# Fitting an antibody to a Hahella enzyme

How can a binder cover exposed aromatic and aliphatic side chains while also satisfying the charges and backbone groups among them? This site on a putative gamma-glutamylcyclotransferase from Hahella poses that problem to an antibody Fv. None of these binders has been made or assayed; structures and outcomes alike are computed.

Target sequence: MFSAADSTIVIRTCALSTPLFCYGTLRHPHVMQRLLGWTPEASAARLPGYRCLQVVGKAYPGLWRDRNADCTGYLYHGLTQHDITRLDHYEGDDYVRRYCMVRTPGGGRLIAWVYLYRRPEKLTTRIWRYETFLRDSLVNYLGEL

Starting design: VH: QVQLVQSGAEVKKPGASVKVSCKASGYNVTNQFIHWVRQAPGQGLEYMGWIHLGRGDTNYAQKFQGRVTMTRDTSISTVYMEVRRLRSDDTAVYYCATPRGVDLVWGQGTLVTVSS VL: DIVMTQSPSSLSASVGDRVTITCRASQNIGNNLHWYQHEPGKAPKLLIYAGFVLKGGVTSRFSGSGSGTDFTLTISTLQPEDFATYYCLQYYTSPRTFGGGTKVDIK

Predicted structure:
Amino acid sequence: MFSAADSTIVIRTCALSTPLFCYGTLRHPHVMQRLLGWTPEASAARLPGYRCLQVVGKAYPGLWRDRNADCTGYLYHGLTQHDITRLDHYEGDDYVRRYCMVRTPGGGRLIAWVYLYRRPEKLTTRIWRYETFLRDSLVNYLGEL
Amino acid sequence: QVQLVQSGAEVKKPGASVKVSCKASGYNVTNQFIHWVRQAPGQGLEYMGWIHLGRGDTNYAQKFQGRVTMTRDTSISTVYMEVRRLRSDDTAVYYCATPRGVDLVWGQGTLVTVSS
Amino acid sequence: DIVMTQSPSSLSASVGDRVTITCRASQNIGNNLHWYQHEPGKAPKLLIYAGFVLKGGVTSRFSGSGSGTDFTLTISTLQPEDFATYYCLQYYTSPRTFGGGTKVDIK
Repeated sequence: MFSAADSTIVIRTCALSTPLFCYGTLRHPHVMQRLLGWTPEASAARLPGYRCLQVVGKAYPGLWRDRNADCTGYLYHGLTQHDITRLDHYEGDDYVRRYCMVRTPGGGRLIAWVYLYRRPEKLTTRIWRYETFLRDSLVNYLGEL
Repeated sequence: QVQLVQSGAEVKKPGASVKVSCKASGYNVTNQFIHWVRQAPGQGLEYMGWIHLGRGDTNYAQKFQGRVTMTRDTSISTVYMEVRRLRSDDTAVYYCATPRGVDLVWGQGTLVTVSS
Repeated sequence: DIVMTQSPSSLSASVGDRVTITCRASQNIGNNLHWYQHEPGKAPKLLIYAGFVLKGGVTSRFSGSGSGTDFTLTISTLQPEDFATYYCLQYYTSPRTFGGGTKVDIK
């Protein structure tokens, strides 16, 4: 049990699976709907110690370790093993899923799965912004799924 | 492909309770969060809370904490929303809804009339 | 609970008018805001999600702007089918909360 979770997060009282923190394209409910066949409920969260950067030539981001930064994203609860297998396949070999500590808006902390980027040489110095993805890349990205 | 079907209209006296059902059908409904929203005559939409169909955990809007209870029966993929100690201002159409992509799939609505 | 303050509560306008509706959140919600169009007796219709993204199939007369605490829905050239009630909805934290609504009536 992840006892570091804040008691103010009452929706997790009986959780049996580790939630997933998503900071990139998986934040979009339509992407999740297409990949999983259902839309998980999301809640806001932040991942301390990482900076979300653009990947050269890609619409999706990668994380860079930066102890003075944090990364905004969503938590998804209730994903099945089948769902996780499908997401692992979607992320492919350039990402690895690891445990990290995330923060909630109420100040709570909990352990979540995070897809960490394995190709730091492909990261730019430019911040990846979810708003920019929604504005500029989303339509083409959904079309290619 | 998810569908939500609600129980029929109810007429209740003040002080009574009402329990509205919402049956979910479709792919993977046991992982669905079912949201409840109501609209009183001449009023705006009012979010009430949610229940997770499979796990049974709940979250209530502050206004409804203490008077509303949500439960479920996983064997028939159905959630229930109960309002206790009914007042005339609880007269409303009650909707269940569940996310699909960026949108919601809505039940057909259940009119609850509380008359003195 | 996050309070969503919507204004105006109602307005009268003519076909062809530009209409602006605002919504203010009691705390920073990023872009976690939807705009709905609603007629009583029907399901709410999603127009704009994530503060500014037009839902597929929705006419480009609708646009959304803002982030953080202040959000705006704009109807550039009001049409007869646009006379309805409009709601913002935040989904940053549970519980989700609606604004009070803005009824757009024919002048």

Numbering runs sequentially along each chain, not by an antibody convention. Each variant is compared with the parent, the best design so far.

## CDR-H1 and CDR-H3

What would you expect from heavy-chain Q32Y?

Result: Expect much weaker binding, so the parent stays. Heavy-chain Gln32 only grazes target Trp38 and Thr39, and the tyrosine variant cannot be placed reliably. The ring may be too bulky here.

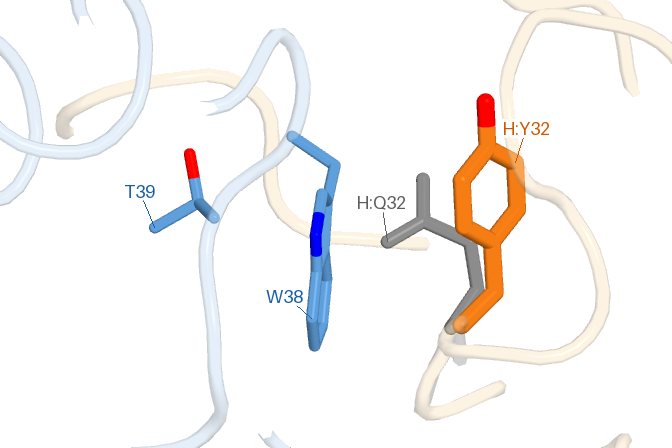
Heavy-chain Q32Y with target Trp38 and Thr39, showing the old side chain in gray, the new in orange and target residues in blue. Here and below, any dashes link polar atoms that lie close in one sampled model; the discussion ignores those that don't recur across predictions.

Imagine the parent with only heavy-chain V102L added. How does its affinity compare?

Result: Predicted affinity is far lower, and the edit is dropped. Heavy-chain Val102 rests against target Pro29, whereas leucine yields no dependable binding geometry. Its longer reach may overfill a snug space.

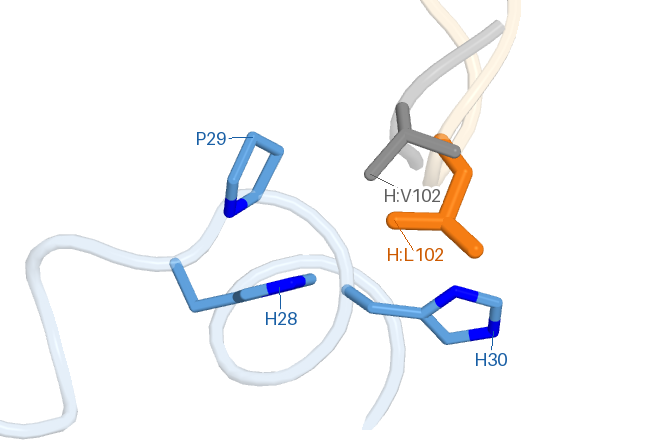
Heavy-chain V102L overlaid on the parent's pose, with target His28, Pro29 and His30.

What happens to binding in the heavy-chain F33E/G101D variant?

Result: It is predicted to fall steeply, and neither edit is kept. Heavy-chain Phe33 lies against target Glu41, and the heavy-chain Gly101 backbone hydrogen-bonds to target Thr39. The variant's placement is uncertain. Repulsion from Glu41 or crowding at the former glycine could be responsible.

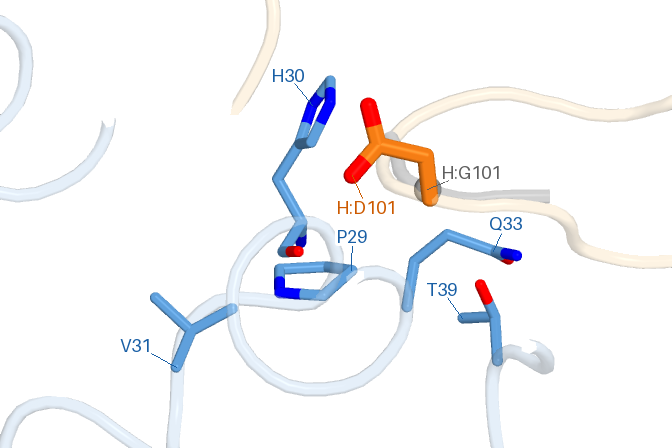
Heavy-chain G101D overlaid on the parent's pose, with target Pro29, His30, Val31, Gln33 and Thr39.

## CDR-H2 and the base of CDR-H3

Does heavy-chain H52N enhance binding?

Result: Yes, predicted binding improves, and this variant becomes the parent. Neither histidine nor asparagine touches the target consistently. Elsewhere, heavy-chain Asn28 trades packing against target Trp38 for hydrogen bonds to the backbone of target Leu36 and Gly37, while heavy-chain Phe33 gains contact with Trp38. The benefit seems indirect, perhaps from the neighboring loop settling differently.

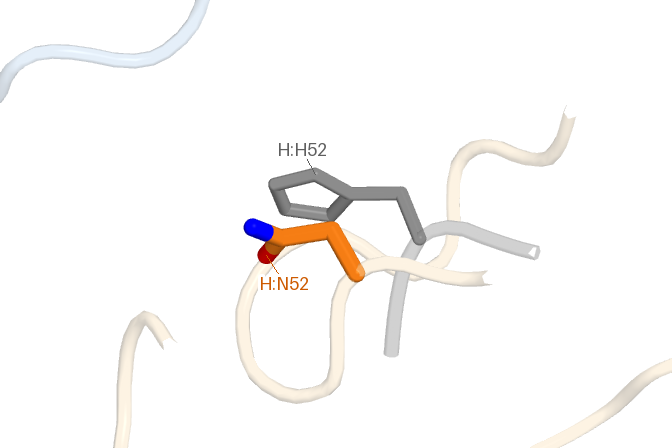
Heavy-chain H52N, with no target residue near enough to draw.

Should you prioritize heavy-chain P99A/R100Q?

Result: Yes, computed binding rises, and both edits carry forward. Heavy-chain residue 99 still sits against target Thr39, and residue 100 still only brushes target Gln33 and Thr39. These contacts do not explain the gain. Releasing proline's backbone constraint or removing a positive charge might help, but neither edit is tried alone.

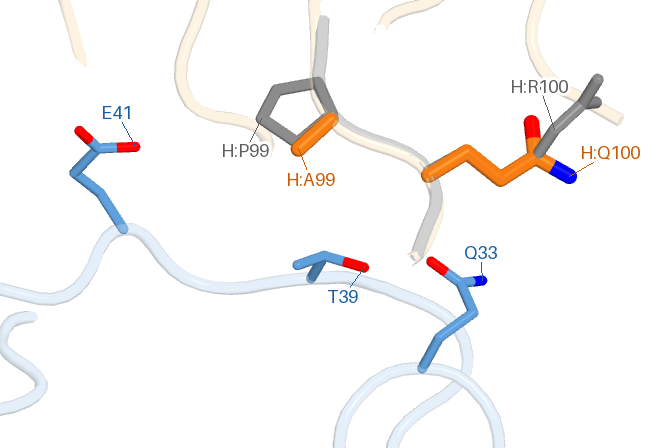
Heavy-chain P99A/R100Q with target Gln33, Thr39 and Glu41.

What would you expect from heavy-chain A99L/light-chain G51A?

Result: Expect roughly unchanged binding; the parent stays. Leucine meets target Thr39 as heavy-chain Ala99 does, and light-chain residue 51 has no lasting target contact in either form. The added bulk appears tolerated but unrewarded.

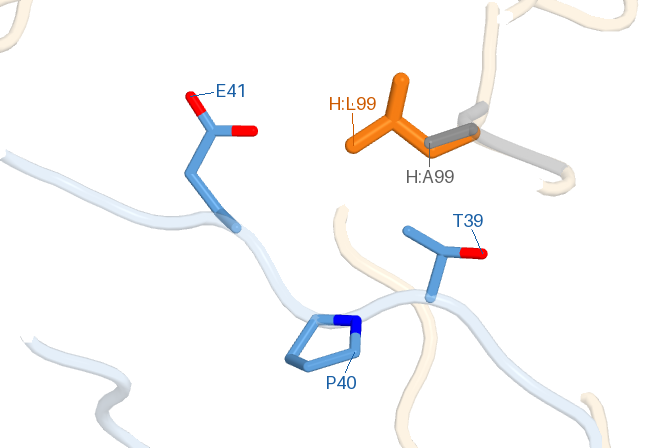
Heavy-chain A99L with target Thr39, Pro40 and Glu41.

## CDR-L3 and the heavy-chain loops

Imagine a variant differing only by light-chain T93V. How does its affinity compare?

Result: Modelled affinity is comparable, and the edit is not adopted. Threonine and valine have similar shapes and both lean on target Pro105, suggesting that the hydroxyl is dispensable. Heavy-chain Arg55 also picks up contact with target Cys14, without evident benefit.

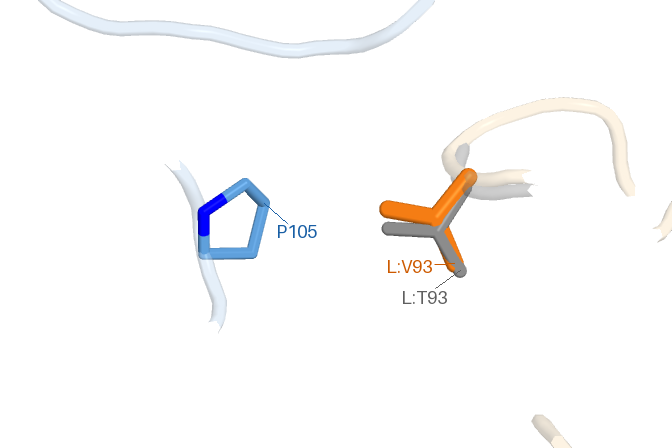
Light-chain T93V with target Pro105.

What happens to binding with heavy-chain R55L?

Result: It is predicted to drop sharply, so arginine stays. Heavy-chain Arg55 lies against target Leu16 and Gly78, while the leucine variant has no trustworthy placement. Hydrophobicity alone seems insufficient; arginine's length or charge may matter.

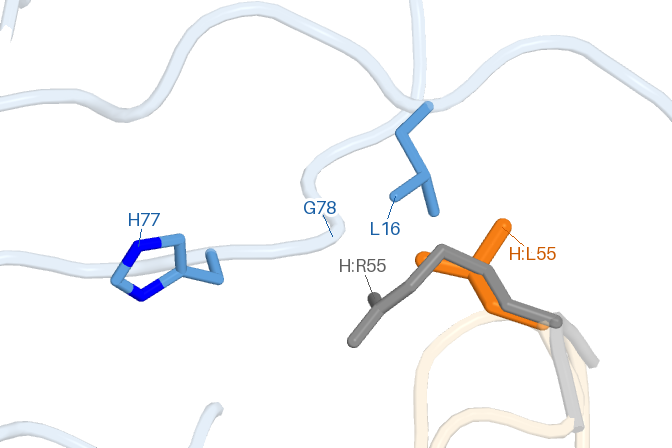
Heavy-chain R55L overlaid on the parent's pose, with target Leu16, His77 and Gly78.

Does heavy-chain A99K/Q100S enhance binding?

Result: No, it greatly reduces predicted binding and is discarded. Lysine keeps alanine's contact with target Thr39, and serine, like glutamine, skims target Gln33 and Thr39, leaving the loss unexplained. Since leucine is tolerated at heavy-chain position 99, charge is a likelier problem than bulk, though serine could also be responsible.

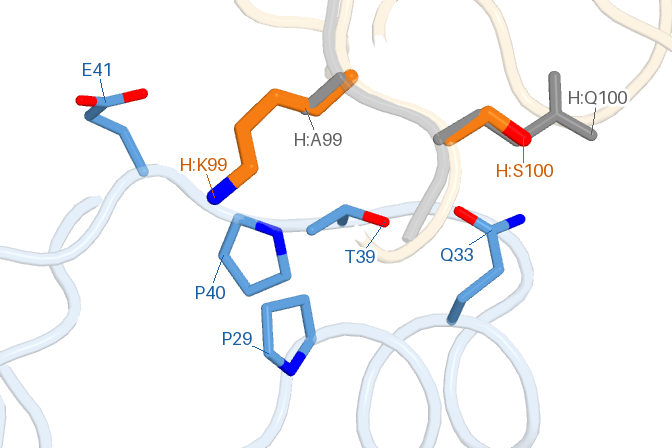
Heavy-chain A99K/Q100S with target Pro29, Gln33, Thr39, Pro40 and Glu41.

Should you prioritize heavy-chain G101V?

Result: No, computed binding falls far below the parent's. The heavy-chain Gly101 backbone hydrogen-bonds to target Gln33 and Thr39. Valine replaces those bonds with packing against target Pro29, His30 and Gln33, and heavy-chain His35 loses its hydrogen bond to target Glu41. A side chain here probably obstructs the backbone's close approach, which also fits the aspartate variant.

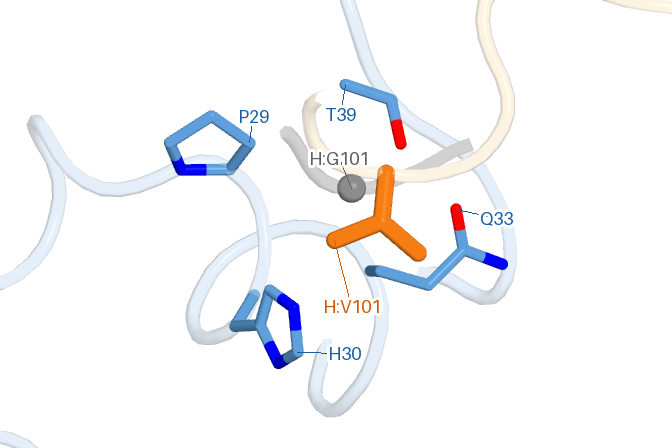
Heavy-chain G101V with target Pro29, His30, Gln33 and Thr39.

## CDR-L2 and the heavy-chain packing residues

What would you expect from light-chain F52L?

Result: Expect far weaker binding, so phenylalanine stays. Light-chain Phe52 spreads across target Glu131, Leu134 and Arg135, whereas leucine hardly reaches Arg135. Light-chain Asn31 gains contact with Glu131, but light-chain Tyr49 loses its hydrogen bond to target His28. A broad, flat ring apparently covers this helical surface better.

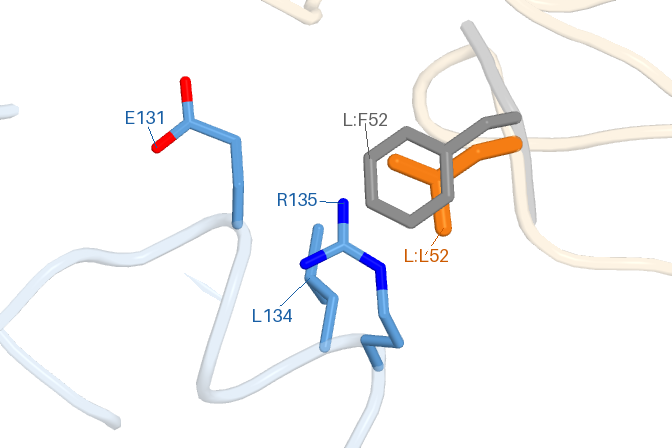
Light-chain F52L with target Glu131, Leu134 and Arg135.

Imagine heavy-chain F33I as the sole edit. How does affinity compare?

Result: Predicted affinity is about the same, and the parent stays. Heavy-chain Phe33 touches target Trp38, Pro40 and Glu41; isoleucine retains only Trp38. Light-chain Asn31 gains contact with target Glu131, while heavy-chain His35 loses its bond to Glu41. Neither that bond nor the ring appears essential.

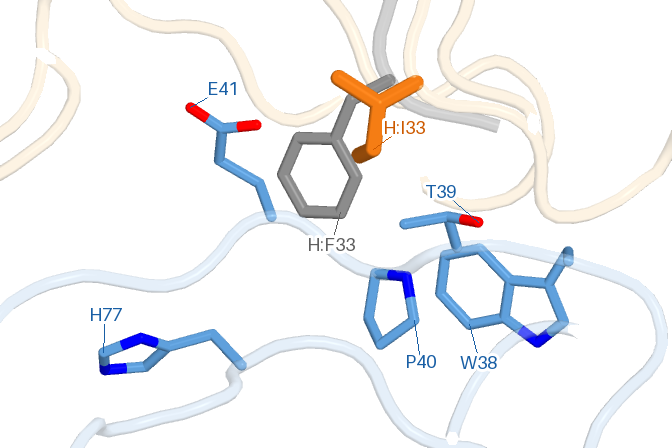
Heavy-chain F33I with target Trp38, Thr39, Pro40, Glu41 and His77.

What happens to binding with heavy-chain V102A?

Result: Modelled binding goes down, and valine is retained. Valine contacts target Pro29, whereas alanine contacts target His30 instead. Together with the leucine result, this suggests a space suited to an intermediate size.

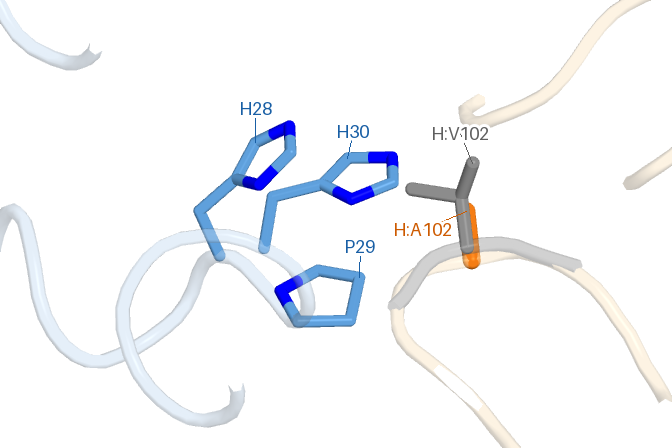
Heavy-chain V102A with target His28, Pro29 and His30.

Does heavy-chain R55S/V102Y enhance binding?

Result: No, predicted binding is much weaker, and both edits are dropped. Serine gives up arginine's packing with target Leu16 and Gly78 and merely grazes target Ala15. Tyrosine extends valine's contact with target Pro29 to His28 and His30. The binder shifts, and heavy-chain Phe33 meets target His77. Either edit could be costly, as both positions are sensitive individually.

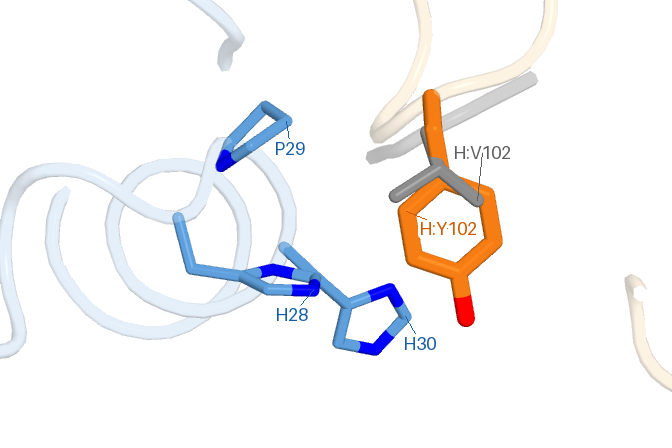
Heavy-chain V102Y with target His28, Pro29 and His30.

Should you prioritize heavy-chain F33Y/light-chain V53A?

Result: No, computed binding falls, and the parent stays. Tyrosine preserves phenylalanine's contacts with target Trp38, Pro40 and Glu41 and adds a hydrogen bond to the target His77 backbone. Alanine loses light-chain Val53's contact with target Leu134. That lost hydrophobic packing may outweigh the new bond, but the effects cannot be separated.

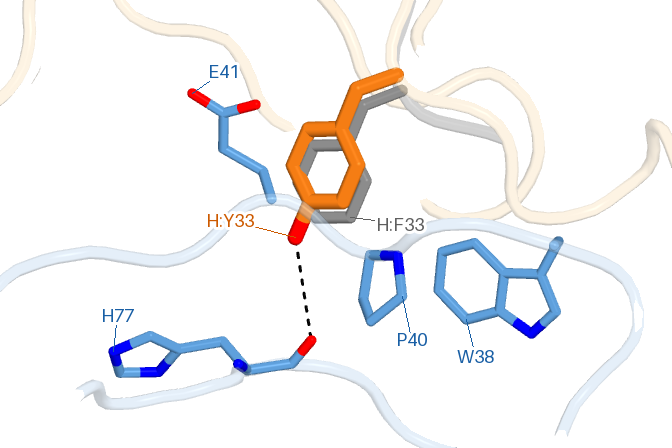
Heavy-chain F33Y with target Trp38, Pro40, Glu41 and His77.

What would you expect from light-chain K55N?

Result: Expect stronger binding; this variant becomes the parent. Neither lysine nor asparagine maintains contact with the target, so the contacts offer no explanation. Removing a positive charge may help indirectly.

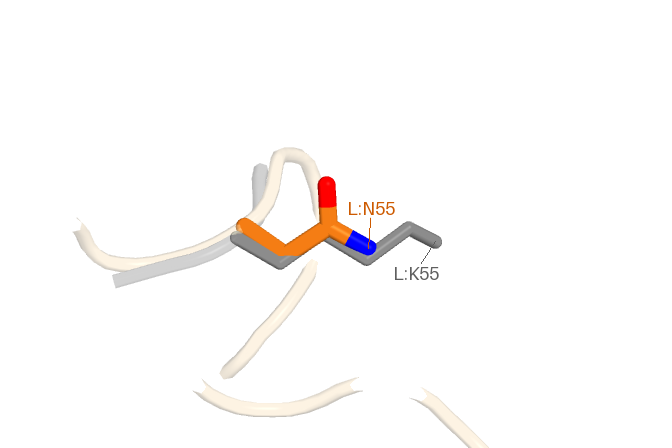
Light-chain K55N, with no target residue near enough to draw.

## The whole interface

The best design combines heavy-chain H52N/P99A/R100Q with light-chain K55N. It is predicted to bind far better than the starting design, with a confidently modelled interface.

Final design: VH: QVQLVQSGAEVKKPGASVKVSCKASGYNVTNQFIHWVRQAPGQGLEYMGWINLGRGDTNYAQKFQGRVTMTRDTSISTVYMEVRRLRSDDTAVYYCATAQGVDLVWGQGTLVTVSS VL: DIVMTQSPSSLSASVGDRVTITCRASQNIGNNLHWYQHEPGKAPKLLIYAGFVLNGGVTSRFSGSGSGTDFTLTISTLQPEDFATYYCLQYYTSPRTFGGGTKVDIK

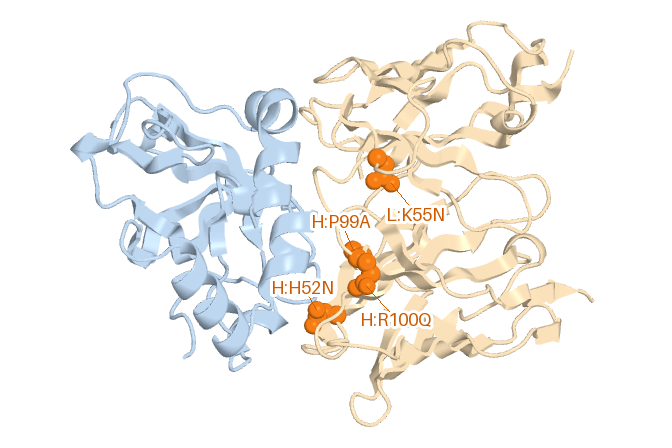
The final complex, with the target in pale blue, the binder in pale orange and side chains that differ from the start as orange spheres.

In the heavy chain, the predictions favor glycine at 101 for backbone hydrogen bonds to target Gln33 and Thr39, and valine at 102 against target Pro29 and His30. They also favor arginine at 55, finally resting on target His77 and Gly78, and a hydrophobic phenylalanine or isoleucine at 33 against target Trp38.

In the light chain, they favor an aromatic ring at 52 over target Glu131, Leu134 and Arg135, and possibly valine at 53. Light-chain Arg96 forms a salt bridge with target Glu41, while light-chain Asn32, Tyr49 and Tyr92 hydrogen-bond to target Tyr74, His28 and Ala44, respectively, the last through both backbones. No variant edits these light-chain polar anchors.

The predicted gains come from variants that place neutral polar residues where direct contact is slight or absent. The predictions argue against adding a side chain at heavy-chain 101, resizing heavy-chain Val102, replacing heavy-chain Arg55, putting tyrosine at heavy-chain 32 or removing the ring at light-chain 52. Less certainly, they also disfavor new charges at heavy-chain 33 and 99.